Designing a minibinder against a Chloroflexota MPN domain protein

A tryptophan on a short helix marks this site, alongside a second helix bearing a proline and leucines. The target is an MPN domain-containing protein from Chloroflexota, possibly one domain of it, and the binder has 80 residues. All structures and binding outcomes here are computed, not measured.

Target sequence: MVAEAFVVRIPRTMYSEMVAHVTAGYPNEACGLLASKDGRVVKNYPTPNAAEHPDDFSEISPQDLLRIANDIDTYDGEMFAYYHSHPRSEAYPSARDIEWARRNGLYYIIFSLQYHPEPPYARVFSIQADGSVSEGKLELTD

Starting binder: MIKIETEEDFALALQYARQGTPPDDEKLFRRKIEGIIKAYAKGLRAAGASEDEVKRKVEKAKKFVELYFKINEGRYSLNQ

This is the structural model for those sequences.
Amino acid sequence: MVAEAFVVRIPRTMYSEMVAHVTAGYPNEACGLLASKDGRVVKNYPTPNAAEHPDDFSEISPQDLLRIANDIDTYDGEMFAYYHSHPRSEAYPSARDIEWARRNGLYYIIFSLQYHPEPPYARVFSIQADGSVSEGKLELTD
Amino acid sequence: MIKIETEEDFALALQYARQGTPPDDEKLFRRKIEGIIKAYAKGLRAAGASEDEVKRKVEKAKKFVELYFKINEGRYSLNQ
Repeated sequence: MVAEAFVVRIPRTMYSEMVAHVTAGYPNEACGLLASKDGRVVKNYPTPNAAEHPDDFSEISPQDLLRIANDIDTYDGEMFAYYHSHPRSEAYPSARDIEWARRNGLYYIIFSLQYHPEPPYARVFSIQADGSVSEGKLELTD
Repeated sequence: MIKIETEEDFALALQYARQGTPPDDEKLFRRKIEGIIKAYAKGLRAAGASEDEVKRKVEKAKKFVELYFKINEGRYSLNQ
């Protein structure tokens, strides 16, 4: 049996919001969360980057995480994906990104701004508990 | 002692503890979190919460700390 690439579907307007958010953060890393309900991505939570060194780390503050978790609870949603940007490198997870993502079970979306001011591009990954990386396909929906 | 009576108070205390702790000193940060949880239990009792309510809210706060570390902790585990 051949393993098929998984697909992550994101509303086009939501993707545009994510692009704007990560572009505005350049030259720092930007980050945020996506939530789903009933198998569909329903909300984008762009966040300020709370890292002490935001040029090569991303971090969601406790207050922003509380706000997001409580908001997701209001519509019985689930956290779905974490996204962040690489200001100077390709859209592939670093060893640090892999160690991080393998523990939280979210889909992992990476934007690259390495060709800034050209528009960023994104790739999506599923990272398993053993650290194995599977790349999926991003589909934009209307 | 800082009054911690709500989830918002708890998250703010956690944020201050993060900001006041060197990024590579996870052990110190975890020790501060233990103190914040104790202060939250005390604040809840001072605000009139029953012991059942204190237990429930402290358990929820501990789960929130787990979520925070799951989302952010990977940044520090590679330093060990």

Each mutant is built on the working design, the best so far, and compared with it. Changes always refer to the binder.

1. What does Q15Y+P23R+Y68D+R75Y do to the interaction with the target? It is predicted to loosen it greatly. The binder's Q15, Y68 and R75 hydrogen-bond to target Q63, E59 and S58, respectively. The mutant has no reliable pose, but aspartate at 68 could plausibly repel target E59.

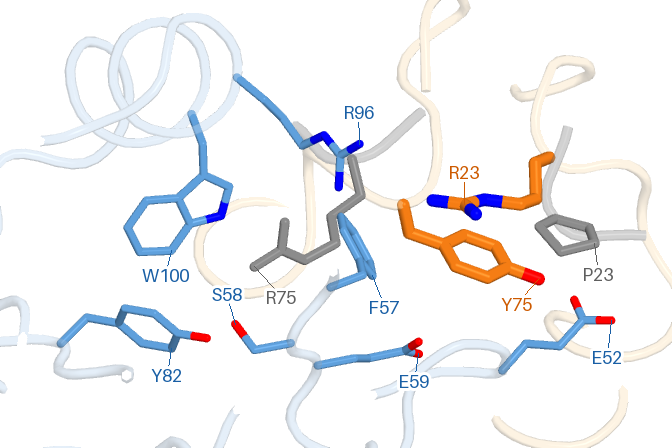
R75Y and P23R near target E52, S58 and W100, with old side chains gray, new ones orange and target residues blue. These views use one predicted model apiece and draw its polar contacts as dashes; some don't hold up in repeat predictions, and the text doesn't count them.

2. Is binding impaired by E8N+A11F+Q15M+L67I? Yes, severely, in the prediction. On the binder's first helix, little A11 lies against target Q63 and L66, where a phenyl ring may not fit. The mutant cannot be placed with confidence, so crowding remains a guess.

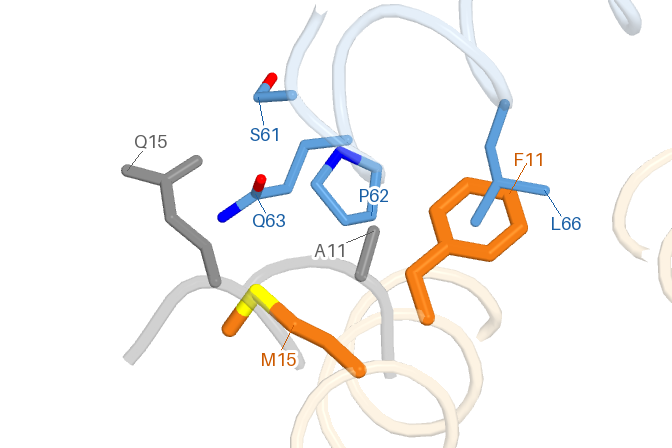
A11F and Q15M with target P62, Q63 and L66.

3. Does E8V+P23R+I71F+L78K leave the target bound more firmly? No, less firmly, the model suggests. I71, on the binder's third helix, touches target L65 and makes a backbone hydrogen bond to target W100. A ring might disturb that fit, and lysine at 78 might repel target R96, but the new pose is uncertain.

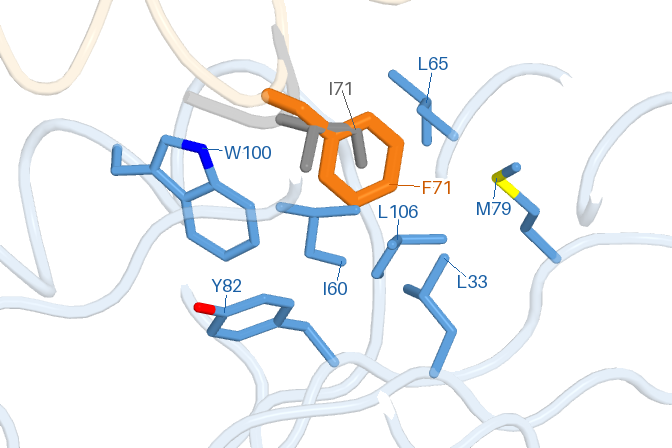
I71F among target L65, M79, Y82 and W100.

4. Does R18Y+F64S+Y68M+N72P weaken binding? Yes, the computed loss is large. Binder F64 covers target P62, L65 and L66, a nonpolar patch that serine would leave exposed. Proline removes N72's hydrogen bond to the target I60 backbone and may distort the third helix. No dependable pose separates these possibilities.

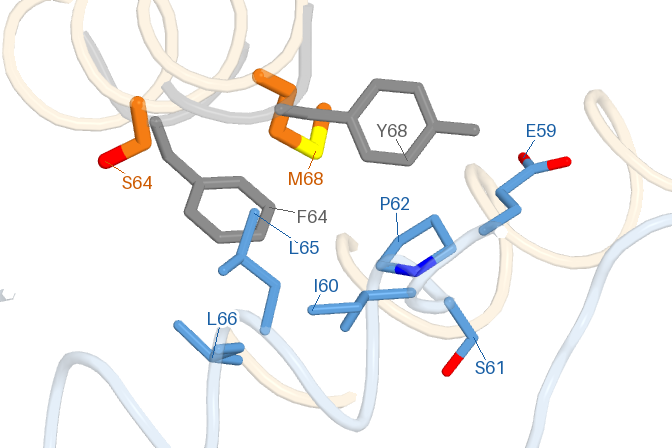
Y68M and F64S, laid onto the earlier design's pose, with target E59, P62, L65 and L66.

5. What happens to the interaction with L12F+R75D+Y76E+L78V? It is expected to loosen. In the binder's tail, R75 and Y76 hydrogen-bond to target S58 and E59. Acids at both positions may be unwelcome near that glutamate, although the mutant's contacts are unresolved.

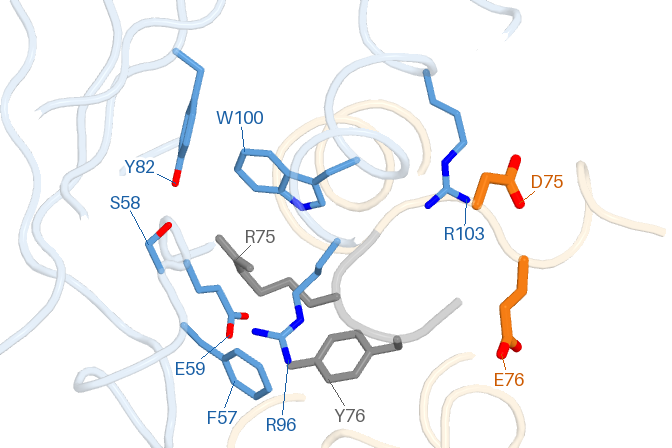
R75D and Y76E, laid onto the earlier design's pose, with target S58, E59 and W100.

6. Is binding impaired by Q15E+R18K+Y68L+Y76I? Yes, by the model's estimate. Both binder tyrosines hydrogen-bond to target E59, which leucine and isoleucine side chains cannot do. That is a possible cause, with no trustworthy pose to confirm it. The starting binder remains the working design.

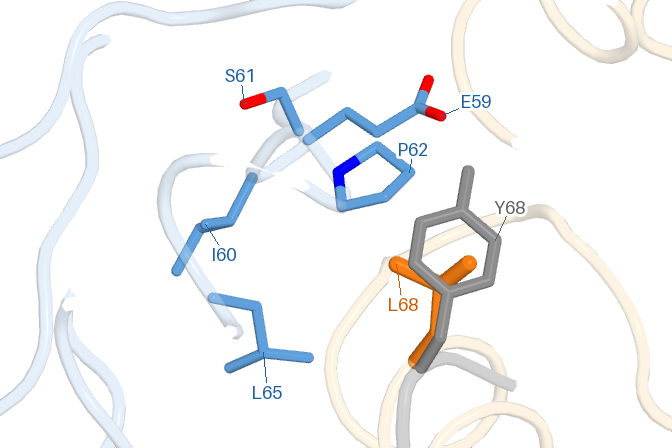
Y68L with target E59, P62 and L65.

7. Is the target held more firmly with M1Q+K70W+E73F+Y76T? Yes, far more firmly, the model predicts. Binder K70 rested on target N104; tryptophan also reaches L106 and hydrogen-bonds to the R103 backbone in that target loop. Binder E73 only grazed target R103, whereas phenylalanine lies against target F57. The rings probably bury more surface, though neither is tested alone. Position 1 stays clear of the target, and T76 gives up the bond to target E59. All four changes enter the working design.

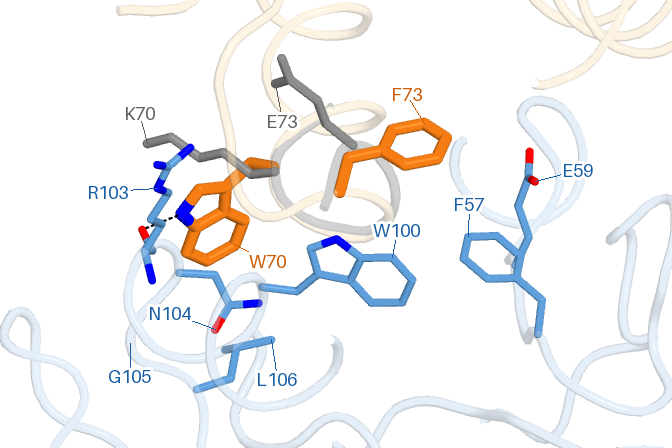
K70W and E73F with target F57, R103, N104 and L106.

8. Does R18K+I71L+N72E+F73M weaken binding? Yes, it is predicted to fall sharply. Lysine keeps the salt bridge that binder R18 now makes with target E59, but E72 brings a like charge beside that acid and loses the bond to the target I60 backbone. Binder Y68 also loses its bond to target E59. Position 71 shifts from target M79 and Y82 to L65 and W100, and M73 leaves target F57. Repulsion is one likely contributor.

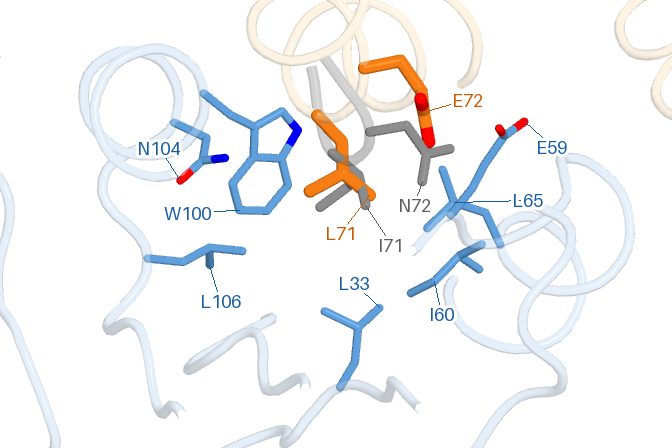
I71L and N72E with target E59, I60, L65 and W100.

9. What does L14F+Q15E+I71W+F73I do to the interaction? It loosens greatly in the model. Binder I71 nestles against target M79 and Y82, where tryptophan may be too bulky, and position 73 loses the ring that met target F57. No convincing pose emerges.

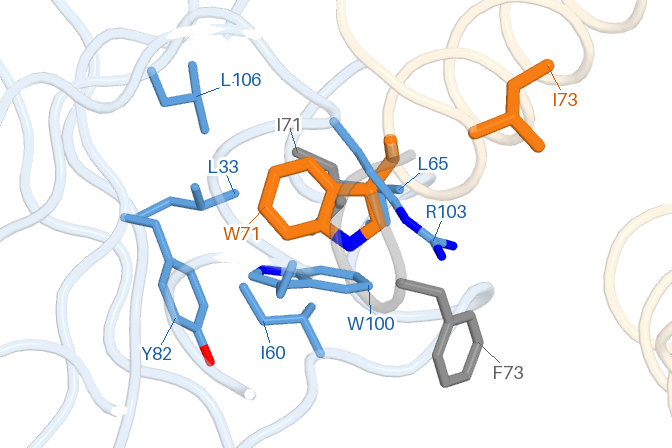
I71W and F73I with target L65, Y82, W100 and R103.

10. Is binding impaired by R18Y+P23H+F64M+R75D? Yes, the predicted damage is large, and the pose shifts. Tyrosine forfeits binder R18's salt bridge to target E59, while methionine at 64 trades target L65 for Q63. H23 gains a backbone hydrogen bond to target R103, but apparently cannot compensate.

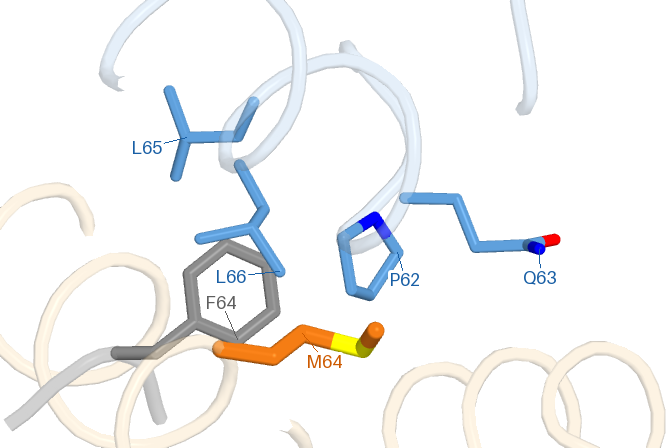
F64M with target P62, Q63, L65 and L66.

11. Does L14F+F73Y+G74N+Q80Y give a firmer hold on the target? No, a much weaker one is predicted. Binder position 14 still touches target P62, though A11 no longer does. Y73 leaves target F57 for W100 and R103, while the binder's N74 and Y80 merely brush the target. These contacts do not readily explain so large a loss.

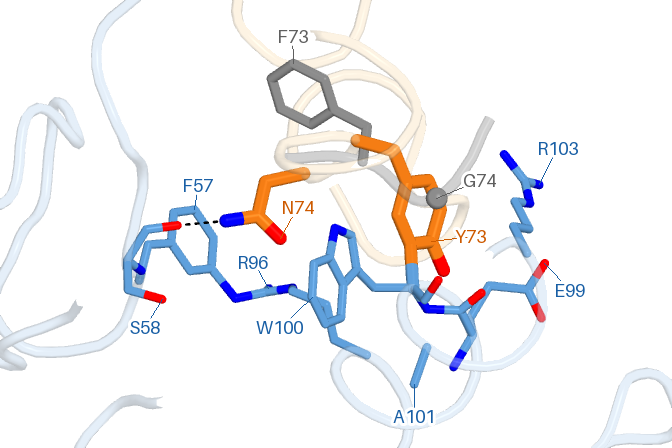
F73Y and G74N with target F57, R96, W100 and R103.

12. Does Q15A+E26L+G35P+A47I weaken binding? No, it is predicted to strengthen it. Alanine at 15 stays against target P62 but gives up glutamine's hydrogen bond to target Q63, so that bond seems dispensable. Binder F73 gains contact with target E59. The other changes lie on the second helix, without steady target contact, and the source of the gain is unclear. All four join the working design.

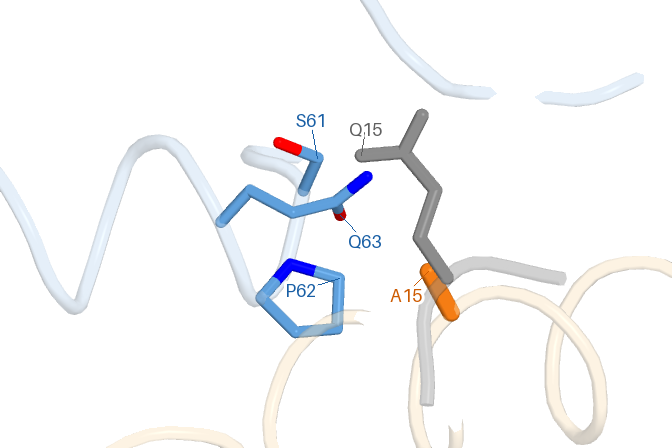
Q15A with target S61, P62 and Q63.

13. How does R18N+T21V+F64Q+F73Y affect the interaction? It is expected to loosen it substantially. Asparagine cannot reproduce binder R18's salt bridge to target E59, and glutamine at 64 is a polar substitute for the ring over target P62, L65 and L66. Either could matter, but the pose is unreliable.

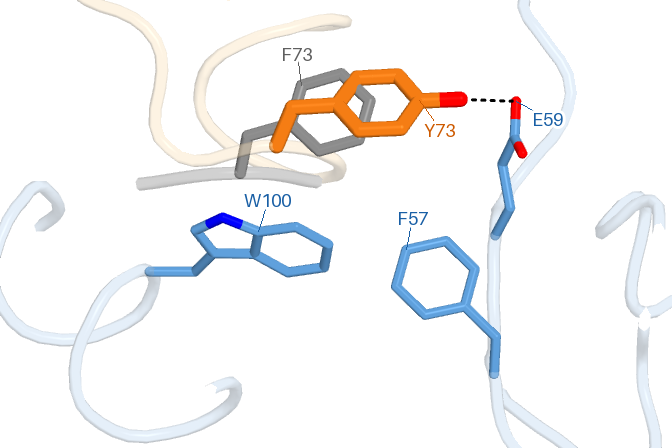
F73Y with target F57, E59 and W100.

14. Is binding impaired by E7S+E8A+A15P+D24W? Yes, heavily, according to the calculation. Serine shortens binder E7, which leans on target L66. Proline at 15 may kink the first helix just where it meets target P62, although the mutant's placement is too uncertain to tell.

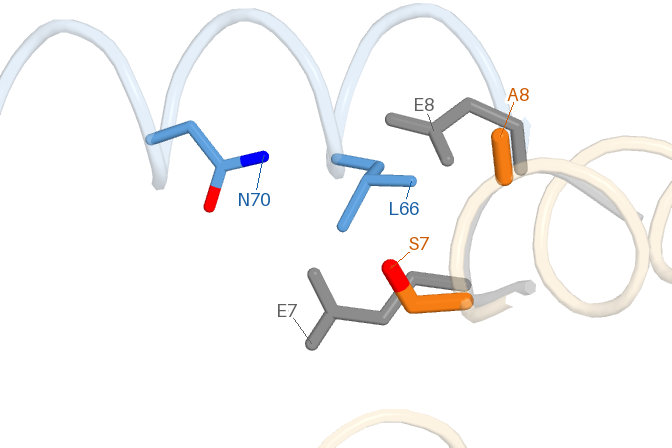
E7S and E8A, laid onto the earlier design's pose, with target L66 and N70.

15. Is the target bound more firmly after E7K+N72H+F73V+R75M? No, much less firmly in the prediction. Binder R75 has no steady contact by now, but N72 bonds to the target I60 backbone and F73 lies on target E59. Histidine and valine may fit those spots poorly; no credible pose is available to check.

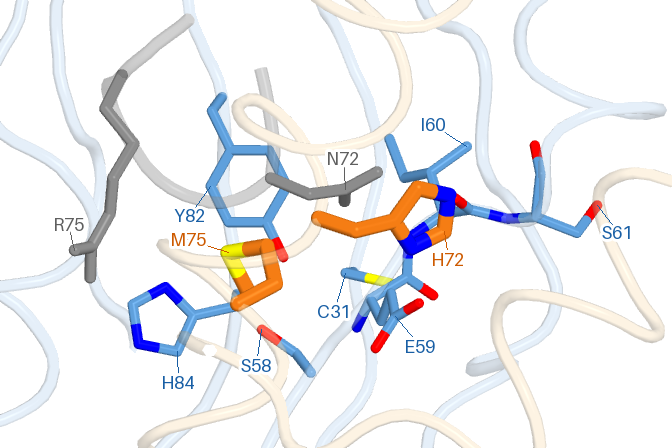
R75M and N72H, laid onto the earlier design's pose, with target S58, E59 and I60.

16. Does A11F+A15P+F64M+I71S weaken binding? Yes, the modelled drop is large. The binder's two alanines sit close to target P62, where bulk or a helix kink could interfere, and serine at 71 would withdraw nonpolar surface from target M79 and Y82. The new contacts cannot be established.

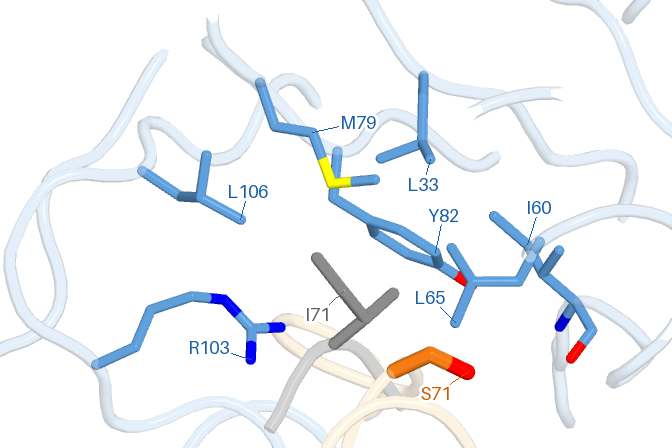
I71S among target L65, M79 and Y82.

The best design is mutant 12, which carries M1Q+Q15A+E26L+G35P+A47I+K70W+E73F+Y76T. Its interface is modelled with confidence, and it is predicted to bind far better than the starting binder.

Final binder: QIKIETEEDFALALAYARQGTPPDDLKLFRRKIEPIIKAYAKGLRAIGASEDEVKRKVEKAKKFVELYFWINFGRTSLNQ

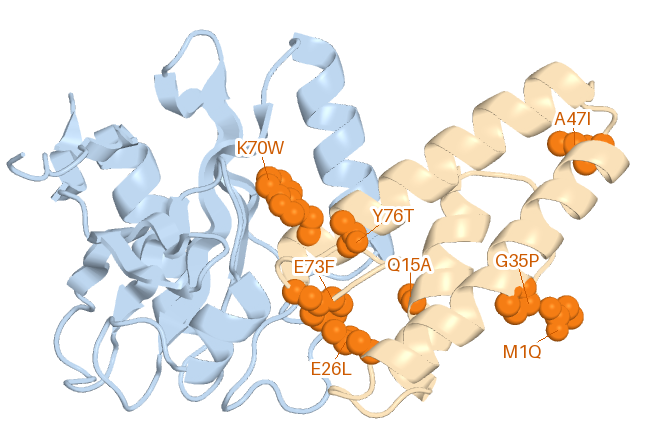
The final complex, with the target pale blue, the binder pale orange and side chains that differ from the start as orange spheres.

What does this target want? Every mutant combines changes, so single-position lessons are inferences. The predictions favor nonpolar cover for target P62, L65, L66, M79 and Y82, supplied by the binder's L14, F64, L67, Y68 and I71, with small alanines at 11 and 15. They favor tryptophan at 70 against the target's R103, N104 and L106, and phenylalanine at 73. Around target E59, they favor a positive charge at binder position 18, a hydrogen-bonding tyrosine at 68, and asparagine at 72 to reach the target I60 backbone. Binder G74 adds a backbone hydrogen bond to target W100.

The predictions argue against acids near target E59, bulky rings at binder positions 11 and 71, polar replacements at 64, and prolines in the helices that contact the target.